The binder covers a helix rich in alanine and glycine, the loop that follows it, and parts of the neighbouring strands. This surface belongs to a quercetin dioxygenase-like cupin family protein from Actinomycetes, and the binder is a nanobody.

Target sequence: MTDRMSPLDLRTAVGELMARAAAAGGRASRVVHAAPDHGFTQLLLALVADRELSDHENPGEALLHILSGRVRLTAGVDEWELLADQHLVIPRRRHRLLALEDSTVLLTIVKGRS

Starting nanobody: QLQLVESGGGLVQAGGSLRLSCTASGSVKMMGWFRQGPGKEREFVAYINLSTGRPYYADSVKGRFTISRDNAKNTLYLQMNSLKSEDTAVYYCAARGADGRNGLFVWGKGTRVTVSS

Predicted structure:
């Protein structure tokens, strides 16, 4: 059977991911795309309410798109509250992401030089 | 506080059908089914978002299993059709309460489904 190209339905994928988050400590992720040599990585992330991703820095530029729910991104003294269909270029600093509600997001990371 | 009681497991021939039930003792916002086959990790099967009524299914069961709920009885059902030997597993009901204890699932004891060829 030839492998056929088909779209990934993000709405369906995040539903399963939220169930996995609820089963596994409040967060779950799924790689949507990863290029090993010099592209970008995209992942879906599900966080149950009040869970967070702890302080970290991305290795390059990162884009955050909210698919559902409500999140707060914190970087130093700066905060952004984001709702579904909002998008933010993540600051190139340590940051953390808090789910104010059950939330699903698409994270795109453009890799720096390795 | 929140307790889940599963029933309906058993032995069934490949190609057959079985319906699982899970009754919750309190208010829930999310209910679903997971399963654990012999020597495997627990895996997602299906859940229903109780706010929207929208069901979600793992790819391996899509088209064969149907999740539904009787709100009056606070009971979740999983109708399993066209069963295959790889569906053999202990099936666990999972639910998140309305108050959310850390927002994670509470689990039932599980009910065993064995699909024989």
């Amino acid at each position: 059977m030839t492998d056929r190209m088909s779209p990934l339905d993000l709405r369906t994928a995040v539903g399963e991911l939220m169930a996995r988050a609820a089963a596994a400590g409040g967060r779950a992720s799924r790689v949507v795309h990863a290029a090993p040599d010099h592209g970008f990585t995209q992942l879906l992330l599900a966080l149950v309410a009040d869970r967070e991703l702890s302080d970290h820095e991305n290795p390059g530029e990162a884009l955050l798109h909210i698919l559902s729910g409500r999140v707060r991104l914190t970087a130093g003294v700066d905060e952004w509250e984001l709702l579904a269909d909002q998008h933010l270029v993540i600051p190139r600093r340590r940051h953390r992401l808090l789910a104010l509600e059950d939330s699903t997001v698409l994270l795109t990371i453009v890799k720096g030089r390795s | 506080q929140l307790q889940l009681v599963e029933s309906g497991g058993g032995l069934v021939q490949a190609g057959g059908s079985l319906r699982l039930s899970c009754t919750a003792s309190g208010s829930v916002k999310m209910m679903g089914w997971f399963r654990q086959g012999p020597g495997k990790e627990r895996e997602f099967v299906a859940y229903i978002n109780l706010s929207t009524g929208r069901p979600y299914y793992a790819d391996s069961v899509k088209g064969r299993f149907t999740i539904s709920r009787d709100n009056a009885k606070n009971t979740l059902y999983l109708q399993m059709n066209s069963l295959k030997s790889e569906d053999t597993a202990v099936y666990y009901c999972a639910a998140r309460g309305a108050d959310g204890r850390n927002g994670l699932f509470v689990w039932g004891k599980g009910t065993r489904v064995t699909v024989s060829s």

All structures here are predicted, and every effect on binding is computed from them, not measured. Numbering is sequential along each chain and follows no antibody scheme. All mutations are in the binder, and each mutant is compared with the parent, the best design so far.

## Mutant 1: R96Q

Problem: Binder Arg96 rests on target Ala22 and forms a salt bridge with target Asp102. What does R96Q do?

Solution: Computed binding drops sharply, and the parent stays. The mutant cannot be placed reliably on the target. Glutamine is shorter and neutral, so the likely cost is the salt bridge.

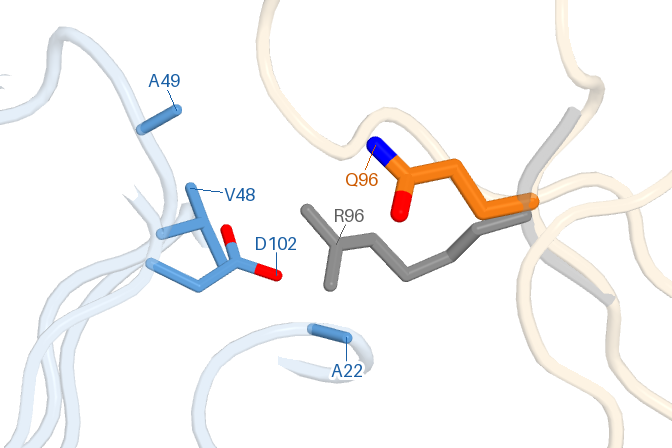
R96Q laid onto the parent's pose, with the old side chain gray, the new one orange, and target Ala22, Val48, Ala49 and Asp102 blue. Throughout, dashed lines are the polar contacts of just the one model drawn; the text counts only contacts that most of the models share.

## Mutant 2: M30Q and R101S

Problem: Binder Met30 lies against target Met18 and Ala19, while binder Arg101 has no consistent contact. How do M30Q and R101S fare together?

Solution: The calculation favors the pair, and both are carried forward. Gln30 only grazes target Asp102, Ser101 has no stable partner, and binder Tyr47 loses its hydrogen bond to the target Gly15 backbone. These contacts do not explain the gain, and neither mutation can be credited alone.

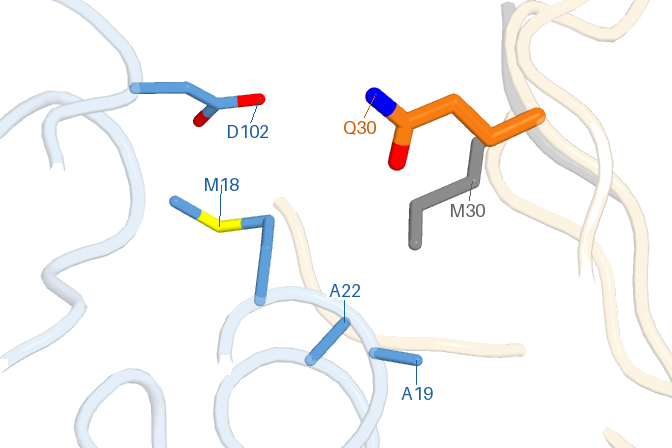
M30Q beside target Met18, Ala19, Ala22 and Asp102.

## Mutant 3: D99R

Problem: Binder Asp99 makes no lasting contact with the target. Does reversing its charge with D99R matter?

Solution: Computed binding is about the same, so the parent stays. Arg99 finds no partner either, which may explain the indifference. Binder Tyr47 slips off target Gly15.

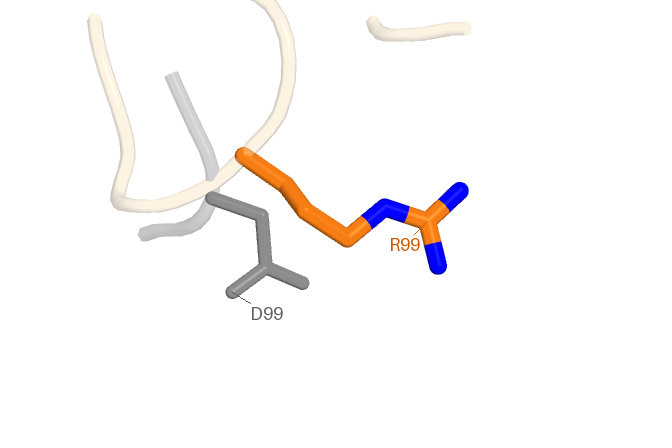
D99R, with no target residue near enough to draw.

## Mutant 4: Y47L

Problem: Binder Tyr47 covers Gly15 and Ala19 on the target helix. What follows when Y47L replaces its ring with a branched side chain?

Solution: The modelled interaction gets weaker, and Tyr47 stays. Leu47 reaches Ala19 but not Gly15. Thinner coverage of the helix may contribute, although the previous mutant loses the Gly15 contact without penalty.

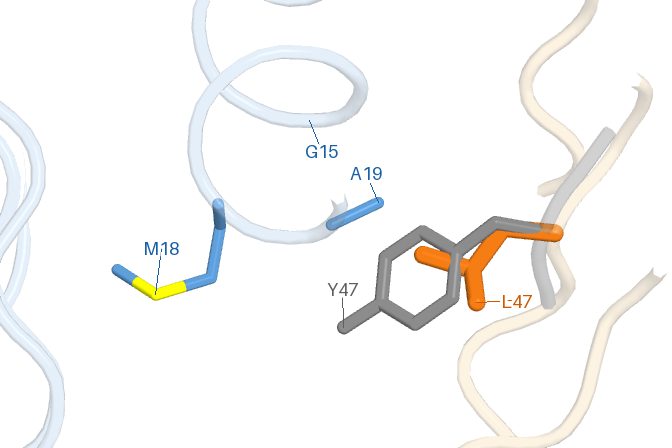
Y47L beside target Gly15, Met18 and Ala19.

## Mutant 5: R96K and G103W

Problem: Binder Arg96 contacts target Ala22 and Asp102, and binder Gly103 brushes target Ala22 and Val48. What comes of R96K with G103W?

Solution: The pair is strongly disfavored by the calculation and is dropped. No dependable binding geometry emerges. Lysine keeps the charge but may miss arginine's reach and hydrogen bonding, or tryptophan may crowd the space around glycine. The two effects cannot be separated.

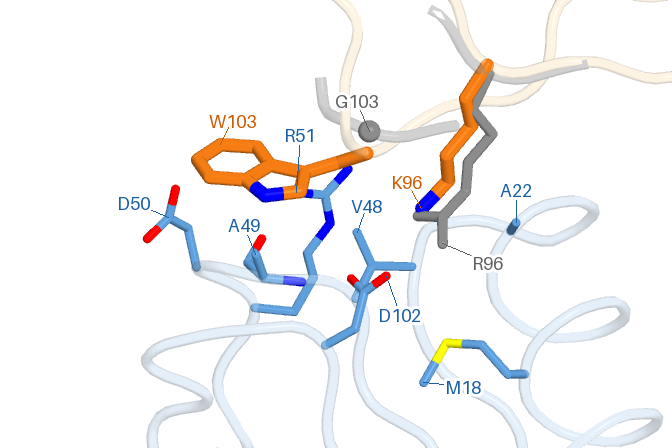
R96K and G103W laid onto the parent's pose, near target Ala22, Val48, Arg51 and Asp102.

## Mutant 6: Y47H and L104Y

Problem: Binder Tyr47 touches target Gly15 and Ala19, and binder Leu104 meets target Ala22 and Gly25 where the helix ends. What do Y47H and L104Y do?

Solution: This mutant is expected to be a much weaker binder and is set aside. Its position on the target is uncertain. Histidine may cover the helix less well, or tyrosine may be too bulky beside the target loop.

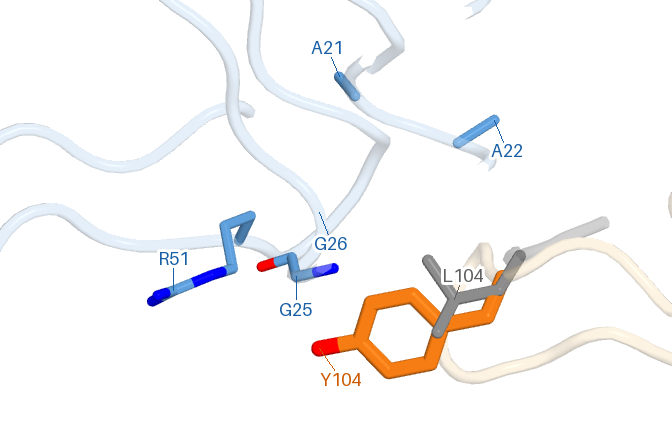
L104Y beside target Ala21, Ala22, Gly25, Gly26 and Arg51.

## Mutant 7: R96M

Problem: Binder Arg96 both leans on target Ala22 and pairs with target Asp102. How does the long, nonpolar side chain of R96M compare?

Solution: Computed binding falls steeply, so Arg96 stays. The prediction settles on no trustworthy arrangement. Methionine could supply nonpolar packing but no salt bridge, suggesting that packing alone is insufficient here.

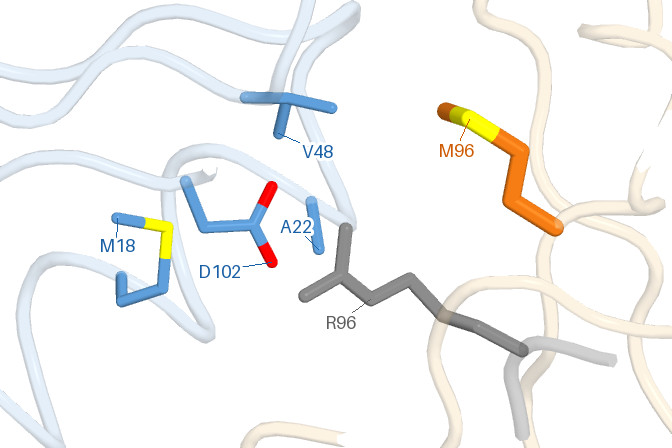
R96M beside target Met18, Ala22, Val48 and Asp102.

## Mutant 8: N49D

Problem: Binder Asn49 has no regular contact with the target. What happens when N49D adds a negative charge in a similar shape?

Solution: Computed binding goes up, and N49D joins the parent. Asp49 has no direct partner, but binder Arg54 no longer sits close to target Arg11. The new acid may draw Arg54 away and ease the repulsion between these positive charges.

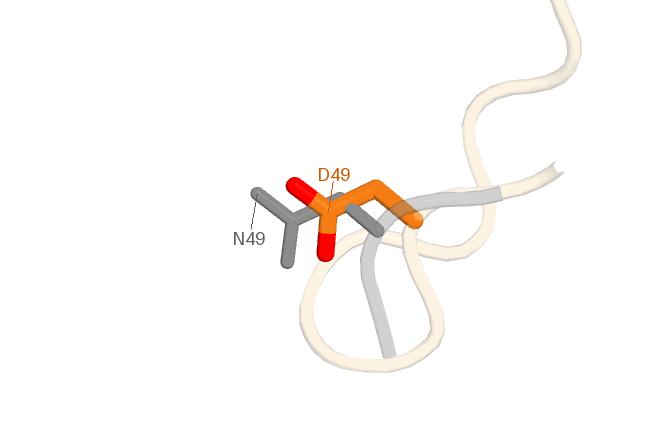
N49D, with no target residue within drawing range.

## Mutant 9: G100R

Problem: Binder Gly100 does not consistently touch the target. What does the long, positive side chain of G100R bring?

Solution: The modelled interaction is essentially unchanged, and the mutation is not kept. Arg100 forms a salt bridge with target Asp50. The cost of ordering a flexible side chain and stripping away its water may offset that attraction.

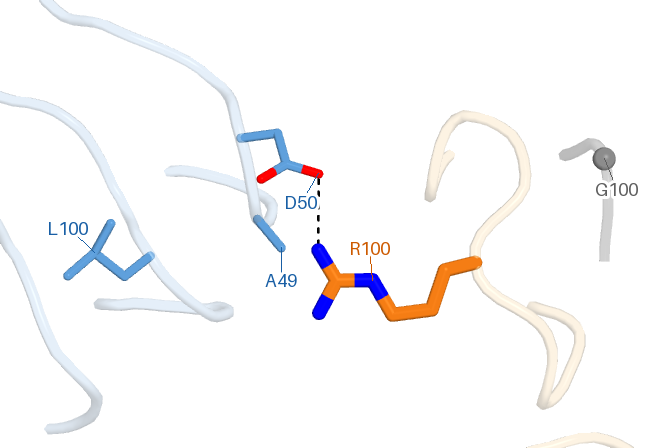
G100R with the parent laid onto the new pose, near target Ala49, Asp50 and Leu100.

## Mutant 10: Y47N and R96V

Problem: In this parent, binder Tyr47 covers target Gly15 and Ala19 and again hydrogen bonds to the Gly15 backbone. Binder Arg96 holds target Ala22 and Asp102. How do Y47N and R96V fare?

Solution: Together they are expected to hurt badly, and neither is kept. The complex is too uncertain to read contacts from. Valine's inability to form the salt bridge is a plausible cause, though Asn47 may contribute.

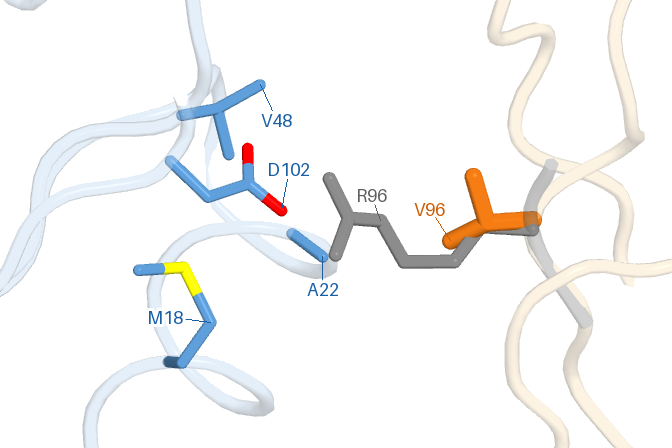
R96V laid onto the parent's pose, near target Met18, Ala22, Val48 and Asp102.

## Mutant 11: Y47F and R96D

Problem: Binder Tyr47 hydrogen bonds to target Gly15, and binder Arg96 pairs with target Asp102. What if Y47F removes the hydroxyl while R96D reverses the charge?

Solution: The modelled interaction gets far weaker, and the parent stands. No reliable placement is found. Asp96 would probably repel target Asp102, and the separate effect of Phe47 is unknown.

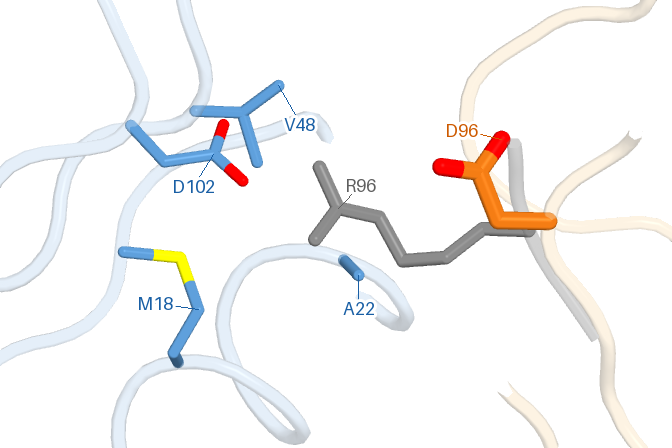
R96D laid onto the parent's pose, near target Met18, Ala22, Val48 and Asp102.

## Mutant 12: G97S

Problem: Binder Gly97 has no stable target contact. Does the small polar side chain of G97S change anything?

Solution: Computed binding holds about level, and the parent is retained. Ser97 gains no partner, which fits the neutral result. Binder Arg54 returns to the vicinity of target Arg11 without evident cost.

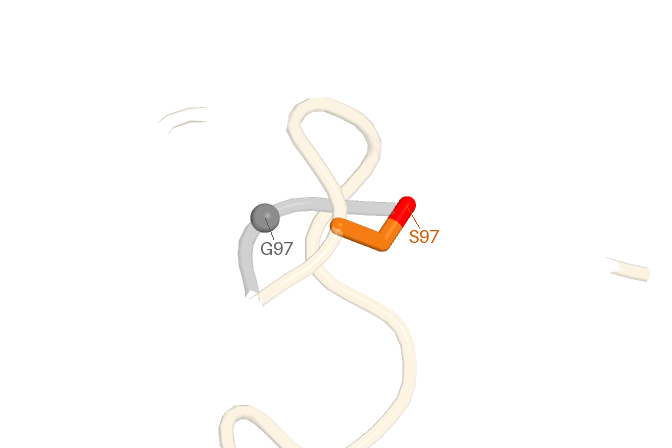
G97S, with no target residue close enough to show.

## Mutant 13: L104W

Problem: Binder Leu104 sits against target Ala22 and Gly25. What does the larger surface of L104W do there?

Solution: The calculation strongly disfavors it, so Leu104 stays. Trp104 touches target Gly25, Gly26 and Arg51 but leaves Ala22, and binder Asn102 loses its backbone hydrogen bond to target Arg51. The bulky ring probably displaces the binder loop.

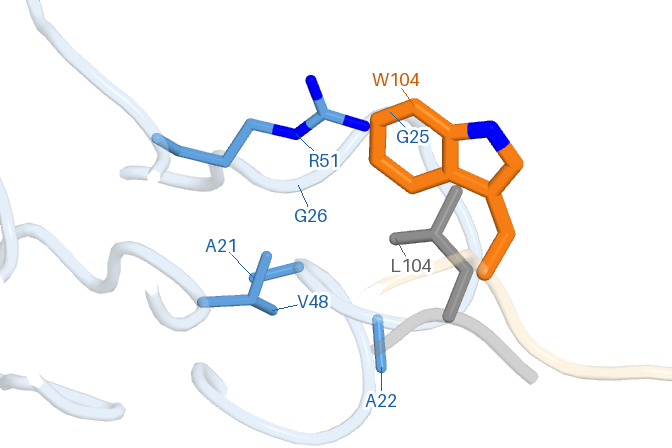
L104W beside target Ala22, Gly25, Gly26, Val48 and Arg51.

## Mutant 14: L104I and F105W

Problem: Binder Leu104 touches target Ala22 and Gly25. Its neighbour Phe105 covers target Ala19, Ala22 and Ala23, with a hydrogen bond between its backbone and that of Ala22. What do L104I and F105W do?

Solution: Computed binding goes far down, and both are discarded. Trp105 keeps the old contacts and adds a hydrogen bond to the target Ala19 backbone, but Ile104 loses Gly25. Binder Asn102 loses its bond to target Arg51, and binder Arg54 nears target Arg11. Either mutation may unsettle the loop enough to outweigh the added bond.

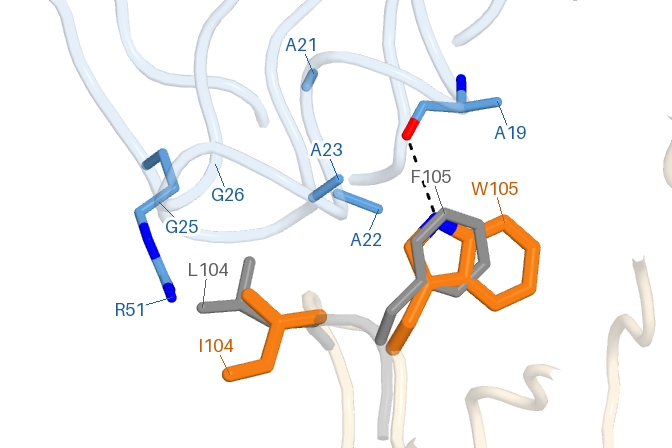
L104I and F105W beside target Ala19, Ala22, Ala23, Gly25 and Arg51.

## Mutant 15: G97S and G100R

Problem: Binder Gly97 and Gly100 both lack lasting target contacts. What happens when G97S and G100R, each neutral alone, are combined?

Solution: This mutant is expected to be a stronger binder and becomes the parent. Neither new side chain holds a target contact, so the earlier Arg100 salt bridge is absent. Instead, binder Asn102 settles against target Ala49 and Asp50 and hydrogen bonds to Asp50. Replacing both flexible glycines may steady the loop in a useful shape.

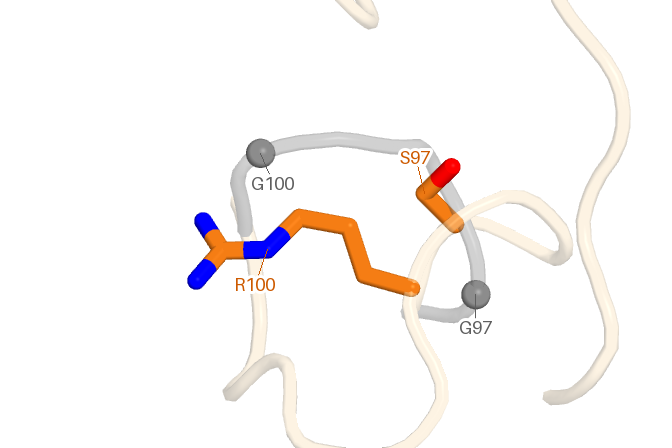
G97S and G100R, with no target residue near enough to draw.

## Mutant 16: Y47S

Problem: Binder Tyr47 still lies over target Gly15 and Ala19. How does the much smaller side chain of Y47S compare?

Solution: The calculation finds little difference, and the parent stays. Ser47 merely skims Ala19, and binder Asn102 loses its new contacts with target Ala49 and Asp50. The contacts do not explain why these losses cost so little.

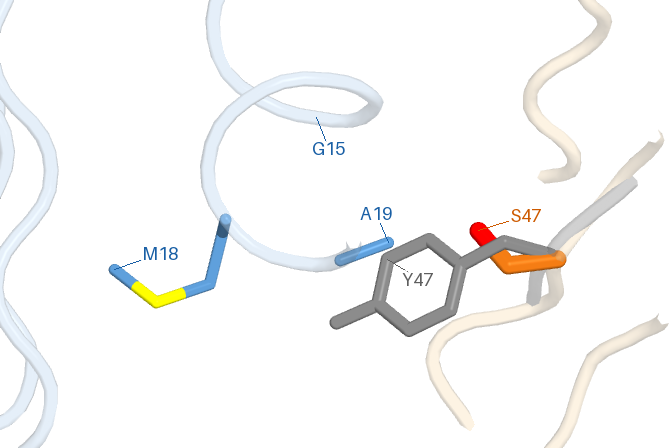
Y47S beside target Gly15, Met18 and Ala19.

## Mutant 17: Y47R and R96I

Problem: Binder Tyr47 meets target Gly15 and Ala19, while binder Arg96 rests on target Ala22 and Val48 and pairs with target Asp102. What comes of Y47R with R96I?

Solution: The modelled interaction becomes much weaker, and neither is kept. The prediction gives no credible docking. Isoleucine removes the salt bridge, a likely cause, though a charged Arg47 may also suit the nonpolar helix face poorly.

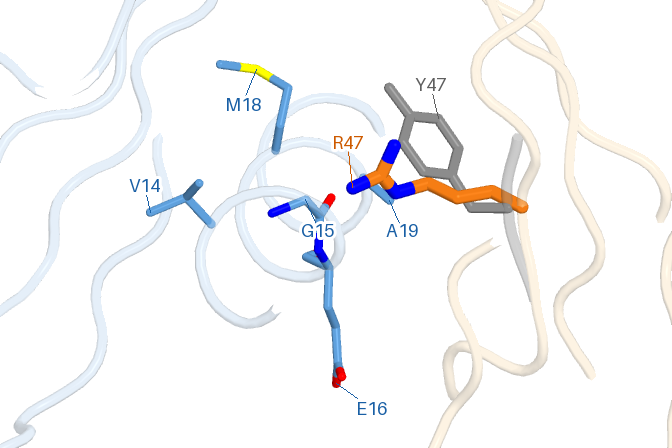
Y47R laid onto the parent's pose, near target Val14, Gly15, Glu16, Met18 and Ala19.

## The resulting design

Mutant 15 is the best overall, carrying M30Q, N49D, G97S, G100R and R101S. It is expected to be a much stronger binder than the start, and its interface is predicted with confidence.

Final sequence: QLQLVESGGGLVQAGGSLRLSCTASGSVKQMGWFRQGPGKEREFVAYIDLSTGRPYYADSVKGRFTISRDNAKNTLYLQMNSLKSEDTAVYYCAARSADRSNGLFVWGKGTRVTVSS

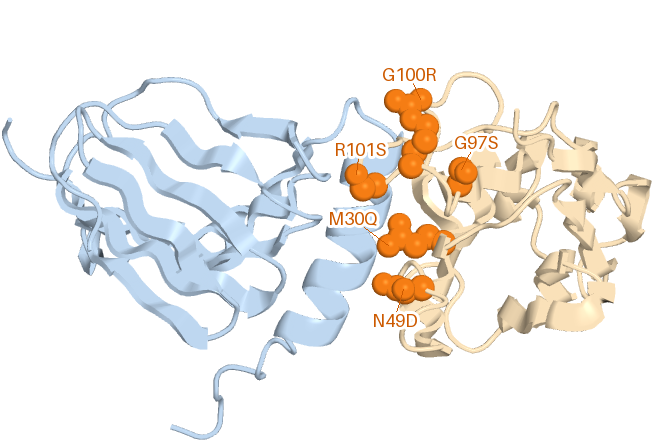
The whole final complex, with the target pale blue, the binder pale orange, and side chains that differ from the start as orange spheres.

## What this target wants

The predictions favor arginine at binder position 96, paired with target Asp102 and resting on Ala22 and Val48. Every mutant lacking it is strongly disfavored, although only glutamine and methionine are tested alone.

The favored model covers the small residues of the target helix with the binder's aromatic Phe34, Phe44, Tyr47, Tyr56, Phe105 and Trp107. Of these, only Tyr47 is mutated alone, with mixed results: leucine is disfavored, while serine is tolerated in a later parent.

At the helix end, the predictions favor binder Leu104 beside Phe105, with the backbone of binder Asn102 bonded to target Arg51. Extra bulk here is best avoided, even when it adds contacts.

The computed gains come from residues that end up with little or no direct contact, perhaps acting through loop shape and local charge. The predictions therefore favor preserving the central contacts and varying their surroundings, including in pairs, since mutations that are neutral apart can help together.